CheW from a Methylobacteriaceae bacterium is a coupling protein of the chemotaxis signalling system. Its binding site here combines strand residues, a short helix and neighbouring loops, and the binder is a 125-residue nanobody. Every structure and binding outcome described comes from computational prediction, not from experiment.

Target sequence: MLFLLFRLGDDCYALDCARVVEILPLLAIKKMLQAPPGIAGMLNYHGSLVPIVDLSEVALGRPAEARLSTRIVLARHGEEGREPTLFGMIAENATETLRCEPADFEFREGASNAHPGPLLAGPHGPVQRMDISGLLPASVNAFLSGQPAVR

Starting nanobody: QVQLVETGGGLVQAGGSLRLSCAASGRTFSNSTMAWFRQAPGTEREFVALINRGGRTRYADSVKGRFVISRDNDKNMAYLQMNSLKSEDTAIYYCGANEVPINVTNPNPAFYDYWGQGTQVTVSS

Modelled complex:
């Protein structure tokens, strides 16, 4: 399986590339005046407005750093049995992929609590496997599911 | 699914100390970022301190050097040691949890899914 590596502060994560539509450079994003915290704004992607989450804002309470290694990761969001919607995530250091098997991620008993859950020894230290649903708080997931504040 | 209960609040003289405790019920405490917020009457809930699942801490500037957050995963407890208390520390203190599997260090209360009922801290002169 192929995984996209990215960072949130000092921690490295692996996202299943099957959930990824495209990886874009950090493009200009149109800000929304009334967006919930963590939503960076909207991106015009092939004529469709796509909501963009700032993963560093969600995880760290600060905007992602605007480096060459910072990318917009387009992915699908939605429940099983429904047509998925497209959204983007600003992710730092999202420039490297890792090919491995899901079983290569290990649950470590008695190891450091700094890295609980399924871990792999990566090229730059421990890497934690993540699902898209595990990246986002409930308020951001609700926004992405199209639940408007006013109808 | 997660319940949080704060204890340890009370009345204390300026310059004194208190230790707040947050007892978490639920199977995922070790995967949570635990945080303390406070709210005085007529104000918004203000970030105080957090400790993420990896043990990394963050403090509001107003409490740095005076407050210490810690956690005990075996007891499902988070603690806030408050030293050198000032009258401006008077507030209701809330324990919050963010149960996503990543290491969160976010001080924004909008990203915390679970909250306790709060415990009153009153600092008298």
């Amino acid at each position: 399986m192929l995984f996209l590596l990215f960072r949130l502060g000092d921690d490295c994560y692996a996202l299943d590339c099957a959930r990824v539509v495209e990886i874009l450079p950090l493009l200009a994003i149109k800000k929304m005046l009334q967006a919930p915290p963590g939503i960076a704004g909207m991106l015009n992607y092939h004529g469709s407005l796509v909501p963009i989450v700032d993963l560093s804002e969600v995880a760290l309470g600060r905007p992602a750093e605007a480096r060459l290694s910072t990318r917009i990761v387009l992915a699908r969001h939605g429940e099983e049995g429904r047509e998925p919607t497209l959204f983007g995530m600003i992710a730092e250091n999202a420039t490297e992929t890792l090919r491995c098997e899901p079983a290569d991620f290990e649950f470590r008993e008695g190891a450091s609590n700094a890295h609980p859950g399924p871990l792999l020894a990566g090229p730059h230290g421990p890497v934690q496997r993540m699902d898209i649903s595990g990246l986002l708080p409930a308020s951001v997931n609700a926004f992405l599911s199209g639940q408007p504040a006013v109808r | 699914q997660v319940q949080l209960v704060e204890t340890g609040g009370g009345l204390v003289q300026a310059g004194g100390s208190l230790r707040l405790s947050c007892a978490a019920s639920g199977r995922t405490f070790s995967n949570s970022t635990m945080a303390w917020f406070r709210q005085a009457p007529g104000t918004e809930r203000e970030f105080v301190a957090l400790i993420n699942r990896g043990g990394r801490t963050r403090y509001a500037d107003s409490v740095k050097g005076r407050f210490v957050i810690s956690r005990d995963n075996d007891k499902n407890m988070a603690y806030l040691q408050m030293n050198s208390l000032k009258s401006e520390d008077t507030a209701i203190y809330y324990c919050g949890a963010n149960e996503v599997p990543i290491n969160v260090t976010n001080p924004n209360p909008a990203f915390y899914d679970y909250w306790g009922q709060g415990t009153q801290v009153t600092v008298s002169s």

Residues are numbered sequentially along each chain, not by an antibody scheme. The starting nanobody engages mainly through CDR3. Its I102 lies against the target's Y13 and M130, its T105 and N106 hydrogen-bond to the backbone of the E57–A59 helix, and its F111 covers P37, G38, V58 and P137. From CDR2, R56 forms a salt bridge with the target's D11. Each candidate is compared with the parent sequence, the best design up to that point, and all mutations are in the nanobody.

The first candidate, N103Y in CDR3, is predicted to leave binding about unchanged. Tyrosine keeps the backbone hydrogen bond to the target's Y13 and still touches D11, but trades the hydrogen bond to D11 for one to H115. The exchange appears even, and the parent sequence stays.

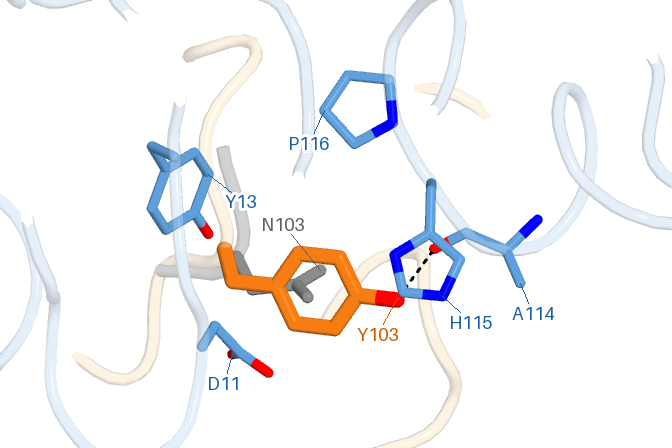
N103Y near target D11, Y13 and H115, with the old side chain gray, the new one orange and target residues blue. Throughout, dashed lines are the polar contacts of just the one model drawn; the text goes by what most predictions agree on, which may be fewer bonds.

Together, N98F and E99L in CDR3 are predicted to boost binding. Neither original residue has a steady target contact, whereas F98 settles against the target's V58 and P137, nonpolar partners well suited to an aromatic ring. L99 remains out of contact. Elsewhere, the nanobody's D113 gains a hydrogen bond to the A138 backbone, and its R58 loses one to L60. F98 is the likelier contributor, though it is not tested alone. Both mutations enter the parent sequence.

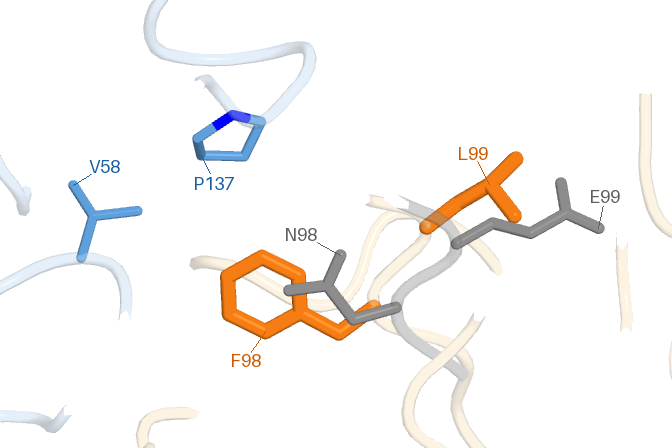
N98F and E99L with target V58 and P137.

A candidate combining N103Y with F111L is predicted to bind far worse. Y103 now reaches the target's A114, P116 and Q128, but L111 retains only P37 and P137, giving up G38 and V58, and the nanobody's D113 loses A138. Since N103Y was neutral in the earlier background, suspicion falls on leucine, which cannot span the surface that the ring covers.

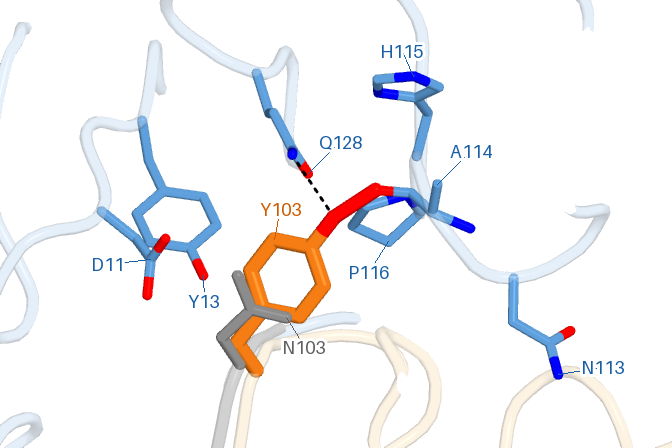
N103Y with target D11, Y13, A114, P116 and Q128.

S30G in CDR1 with N106R in CDR3 is predicted to diminish binding sharply. Glycine removes only a glancing contact with the target's H115. Arginine keeps a hydrogen bond to the V58 backbone and reaches P137, but forfeits the bonds to E57 and A59 and the contacts with L60 and G61. A short amide probably fits this helix end better than a long, charged side chain, although the glycine may share the blame.

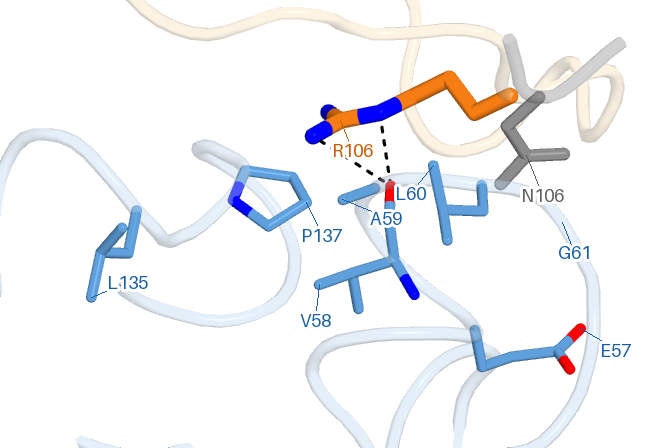
N106R beside target E57 through G61 and P137.

With I102T and F111G, the nanobody is predicted to bind much worse. No reliable bound arrangement emerges, so new contacts cannot be described. The pair strips nonpolar bulk from two places at once, one facing the target's Y13 and M130 and the other the patch around P37 and P137, which plausibly leaves too little to anchor the loop.

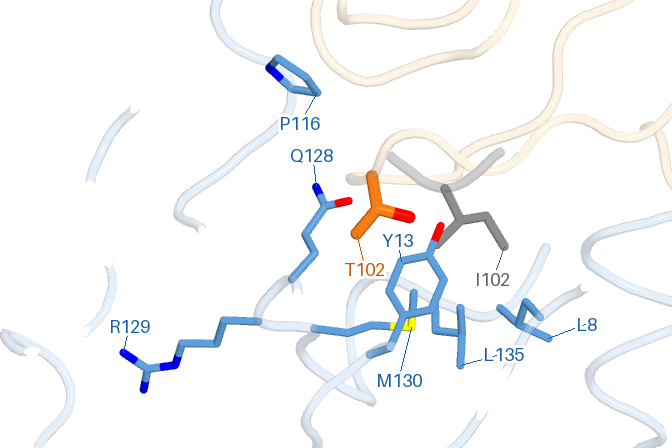
I102T with target L8, Y13, M130 and L135.

I102W paired with F111T is also predicted to diminish binding greatly. Tryptophan extends beyond the target's Y13 and M130 to L8, V58, A59 and L135, and hydrogen-bonds to the L135 backbone. Threonine, however, merely grazes V58 and P137. Losing the ring at 111 may outweigh the added contacts, but the pair cannot show whether tryptophan itself helps or harms.

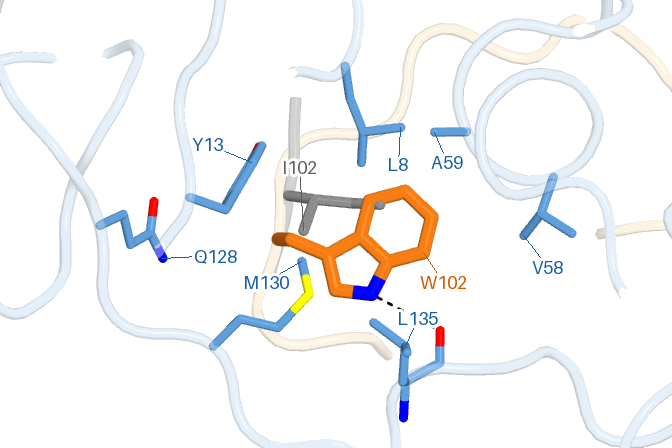
I102W among target L8, Y13, V58, A59, M130 and L135.

The candidate carrying R53H in CDR2 and V104I in CDR3 is predicted to bind worse. Histidine gives up arginine's hydrogen bond to the target's Q128, instead bonding to the backbone of the target's N113 and touching P116. I104 rests on A59 just as valine does. Several contacts appear elsewhere, so the contacts do not readily explain the decline.

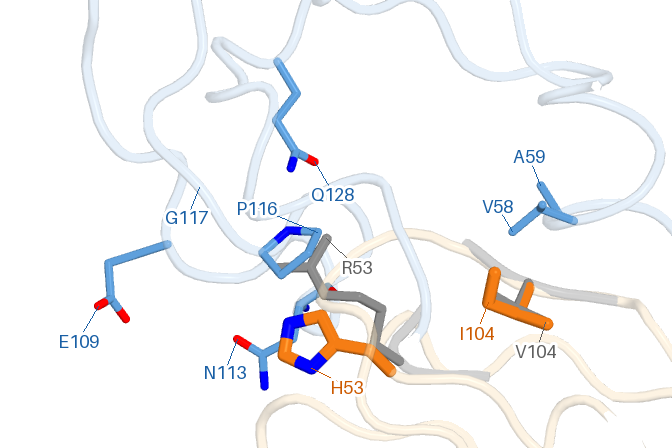
R53H and V104I with target A59, N113, P116 and Q128.

R53K alone is predicted to make little difference to binding. Lysine keeps the positive charge but only brushes the target's Q128, suggesting that arginine's hydrogen bond there is dispensable. The parent sequence retains R53.

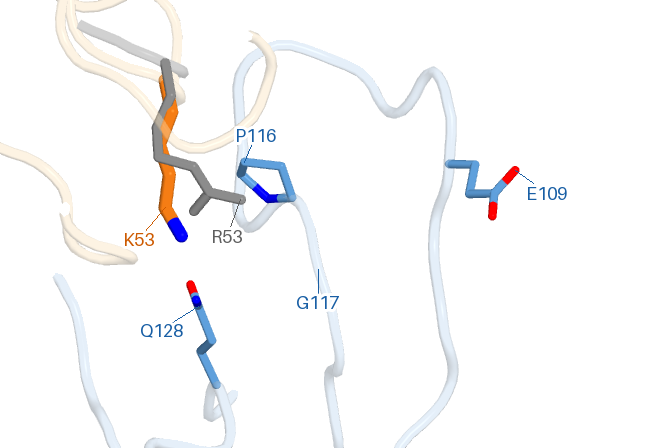
R53K near target P116 and Q128.

Introducing F98L and V104S is predicted to diminish binding. Leucine fails to hold the target's V58 and P137, and the nanobody's D113 again loses A138. Serine replaces valine's nonpolar contact with A59 by a hydrogen bond to its backbone. The result fits a useful role for the ring at 98, though either mutation could be responsible.

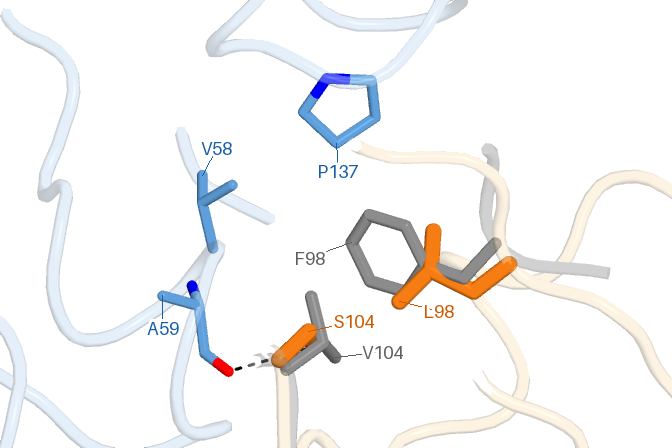
V104S and F98L with target V58, A59 and P137.

F111M with D113Y yields a candidate predicted to bind worse. Methionine touches the target's P37 and V58 but misses G38 and P137. Tyrosine stays against A138 without aspartate's hydrogen bond to its backbone. Each mutation removes an interaction, and a flexible chain looks an incomplete substitute for the flat ring at 111.

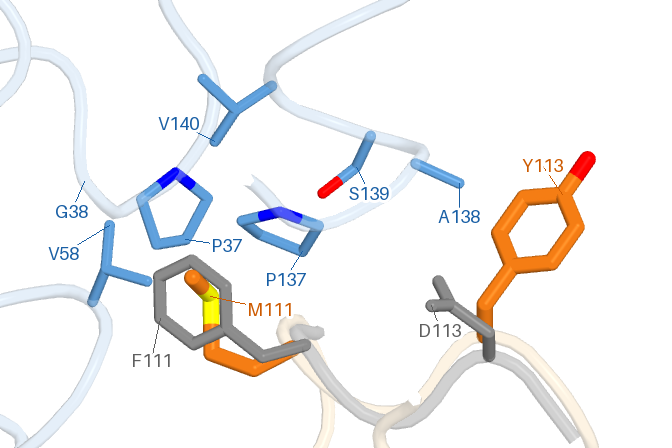
F111M and D113Y with target P37, G38, V58, P137 and A138.

G54S in CDR2 and T105I in CDR3 are together predicted to boost binding. Serine touches the target's A114, where glycine has no steady contact. Isoleucine preserves the backbone hydrogen bond with A59 and adds contact with L60, a natural partner for a nonpolar side chain. The nanobody's I102 also reaches L8, and its R53 bonds to the P116 backbone. The credit cannot be divided, and both mutations join the parent sequence.

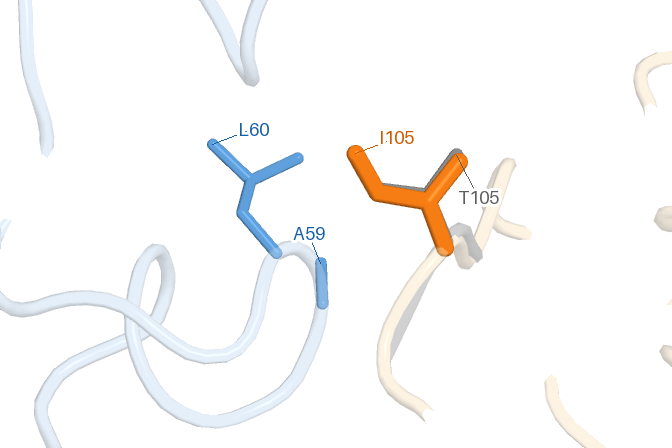
T105I beside target A59 and L60.

The single mutation I102F is predicted to bind better than this new parent sequence. Isoleucine contacts the target's L8, Y13 and M130; phenylalanine keeps these and adds V58, A59 and L135. The larger ring apparently fills a hydrophobic pocket between strands and helix more completely. The nanobody's F111 also gains V140, while its R53 loses the bond to P116 and its S54 leaves A114. F102 is carried forward.

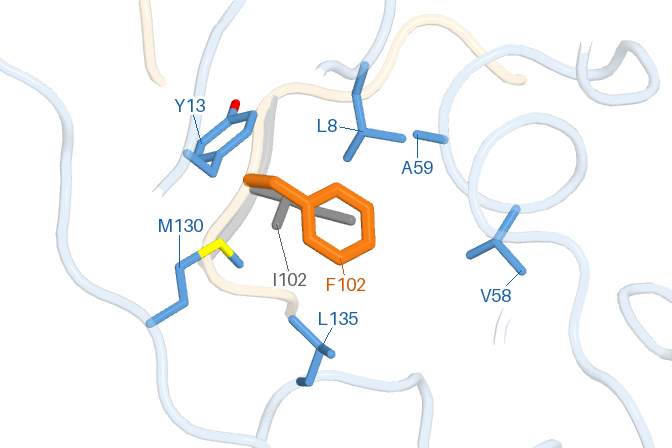
I102F among target L8, Y13, V58, A59, M130 and L135.

Making V100S and P101K in CDR3 is predicted to diminish binding. Valine's contacts with the target's L136 and P137, and proline's with M130 and L135, give way to largely polar ones: serine bonds to the backbone of G134 and L135, and lysine forms a salt bridge with D131. The nanobody shifts, pulling F102 off L8 and V58 and F98 off V58. The new bonds seem poor compensation for the disturbed nonpolar fit.

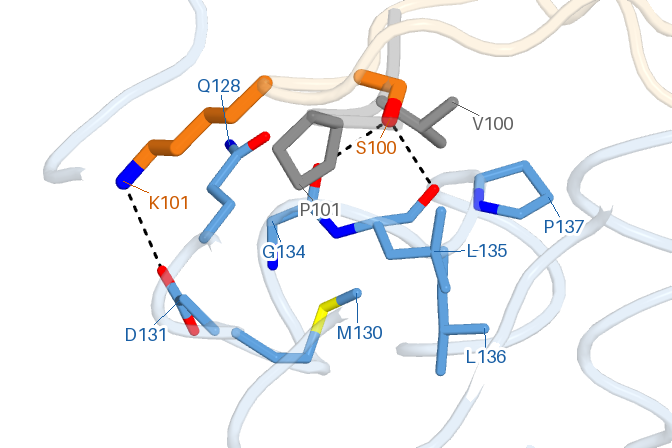
P101K and V100S with target M130, D131 and G134 through P137.

The N106S and D113Y candidate is predicted to bind worse. Serine keeps the backbone bond with the target's A59 and the contact with L60, but appears too short to replace asparagine's bonds to E57 and V58. Tyrosine once more lacks the bond to A138. Both losses are plausible causes.

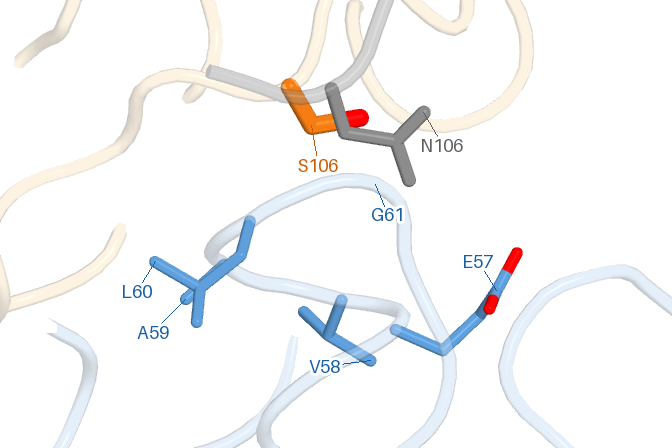
N106S beside target E57 through G61.

For R56A, predicted binding is about the same. Alanine abolishes the salt bridge with the target's D11, while the nanobody's R53 and S54 pick up contacts with P116 and A114. Either the bridge contributes little or these contacts offset its loss. The parent sequence keeps R56.

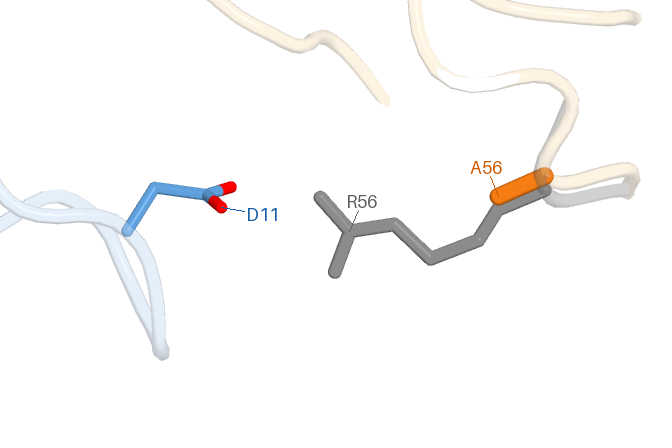
R56A opposite target D11.

The best design carries G54S, N98F, E99L, I102F and T105I. It is predicted to bind far better than the starting nanobody, with a confidently modelled interface.

Final nanobody: QVQLVETGGGLVQAGGSLRLSCAASGRTFSNSTMAWFRQAPGTEREFVALINRSGRTRYADSVKGRFVISRDNDKNMAYLQMNSLKSEDTAIYYCGAFLVPFNVINPNPAFYDYWGQGTQVTVSS

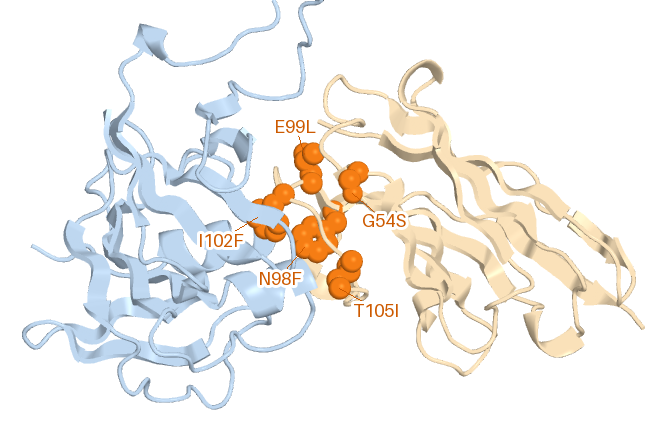
The final complex, with the target pale blue, the nanobody pale orange and side chains that differ from the start as orange spheres.

Against this target, the predictions favor a CDR3 that covers nonpolar surface with aromatic rings. The clearest case is phenylalanine at 102, in the pocket formed by the target's L8, Y13, V58, A59, M130 and L135. The nanobody's F111 over P37 and P137, and its F98 against V58 and P137, extend that coverage, with nonpolar V100, P101, V104 and I105 alongside. Its most useful polar groups appear to be short ones that bond to target backbone: N106 at E57 and V58, and D113 at A138. By contrast, N103Y, R53K and R56A are each tolerated.

The predictions argue against smaller or nonaromatic side chains at 98 and 111, against replacing N106 or D113, and against trading the nonpolar contacts at 100 and 101 for polar ones. These cautions rest on paired mutations, so they are less certain for any single position than the preference for F102.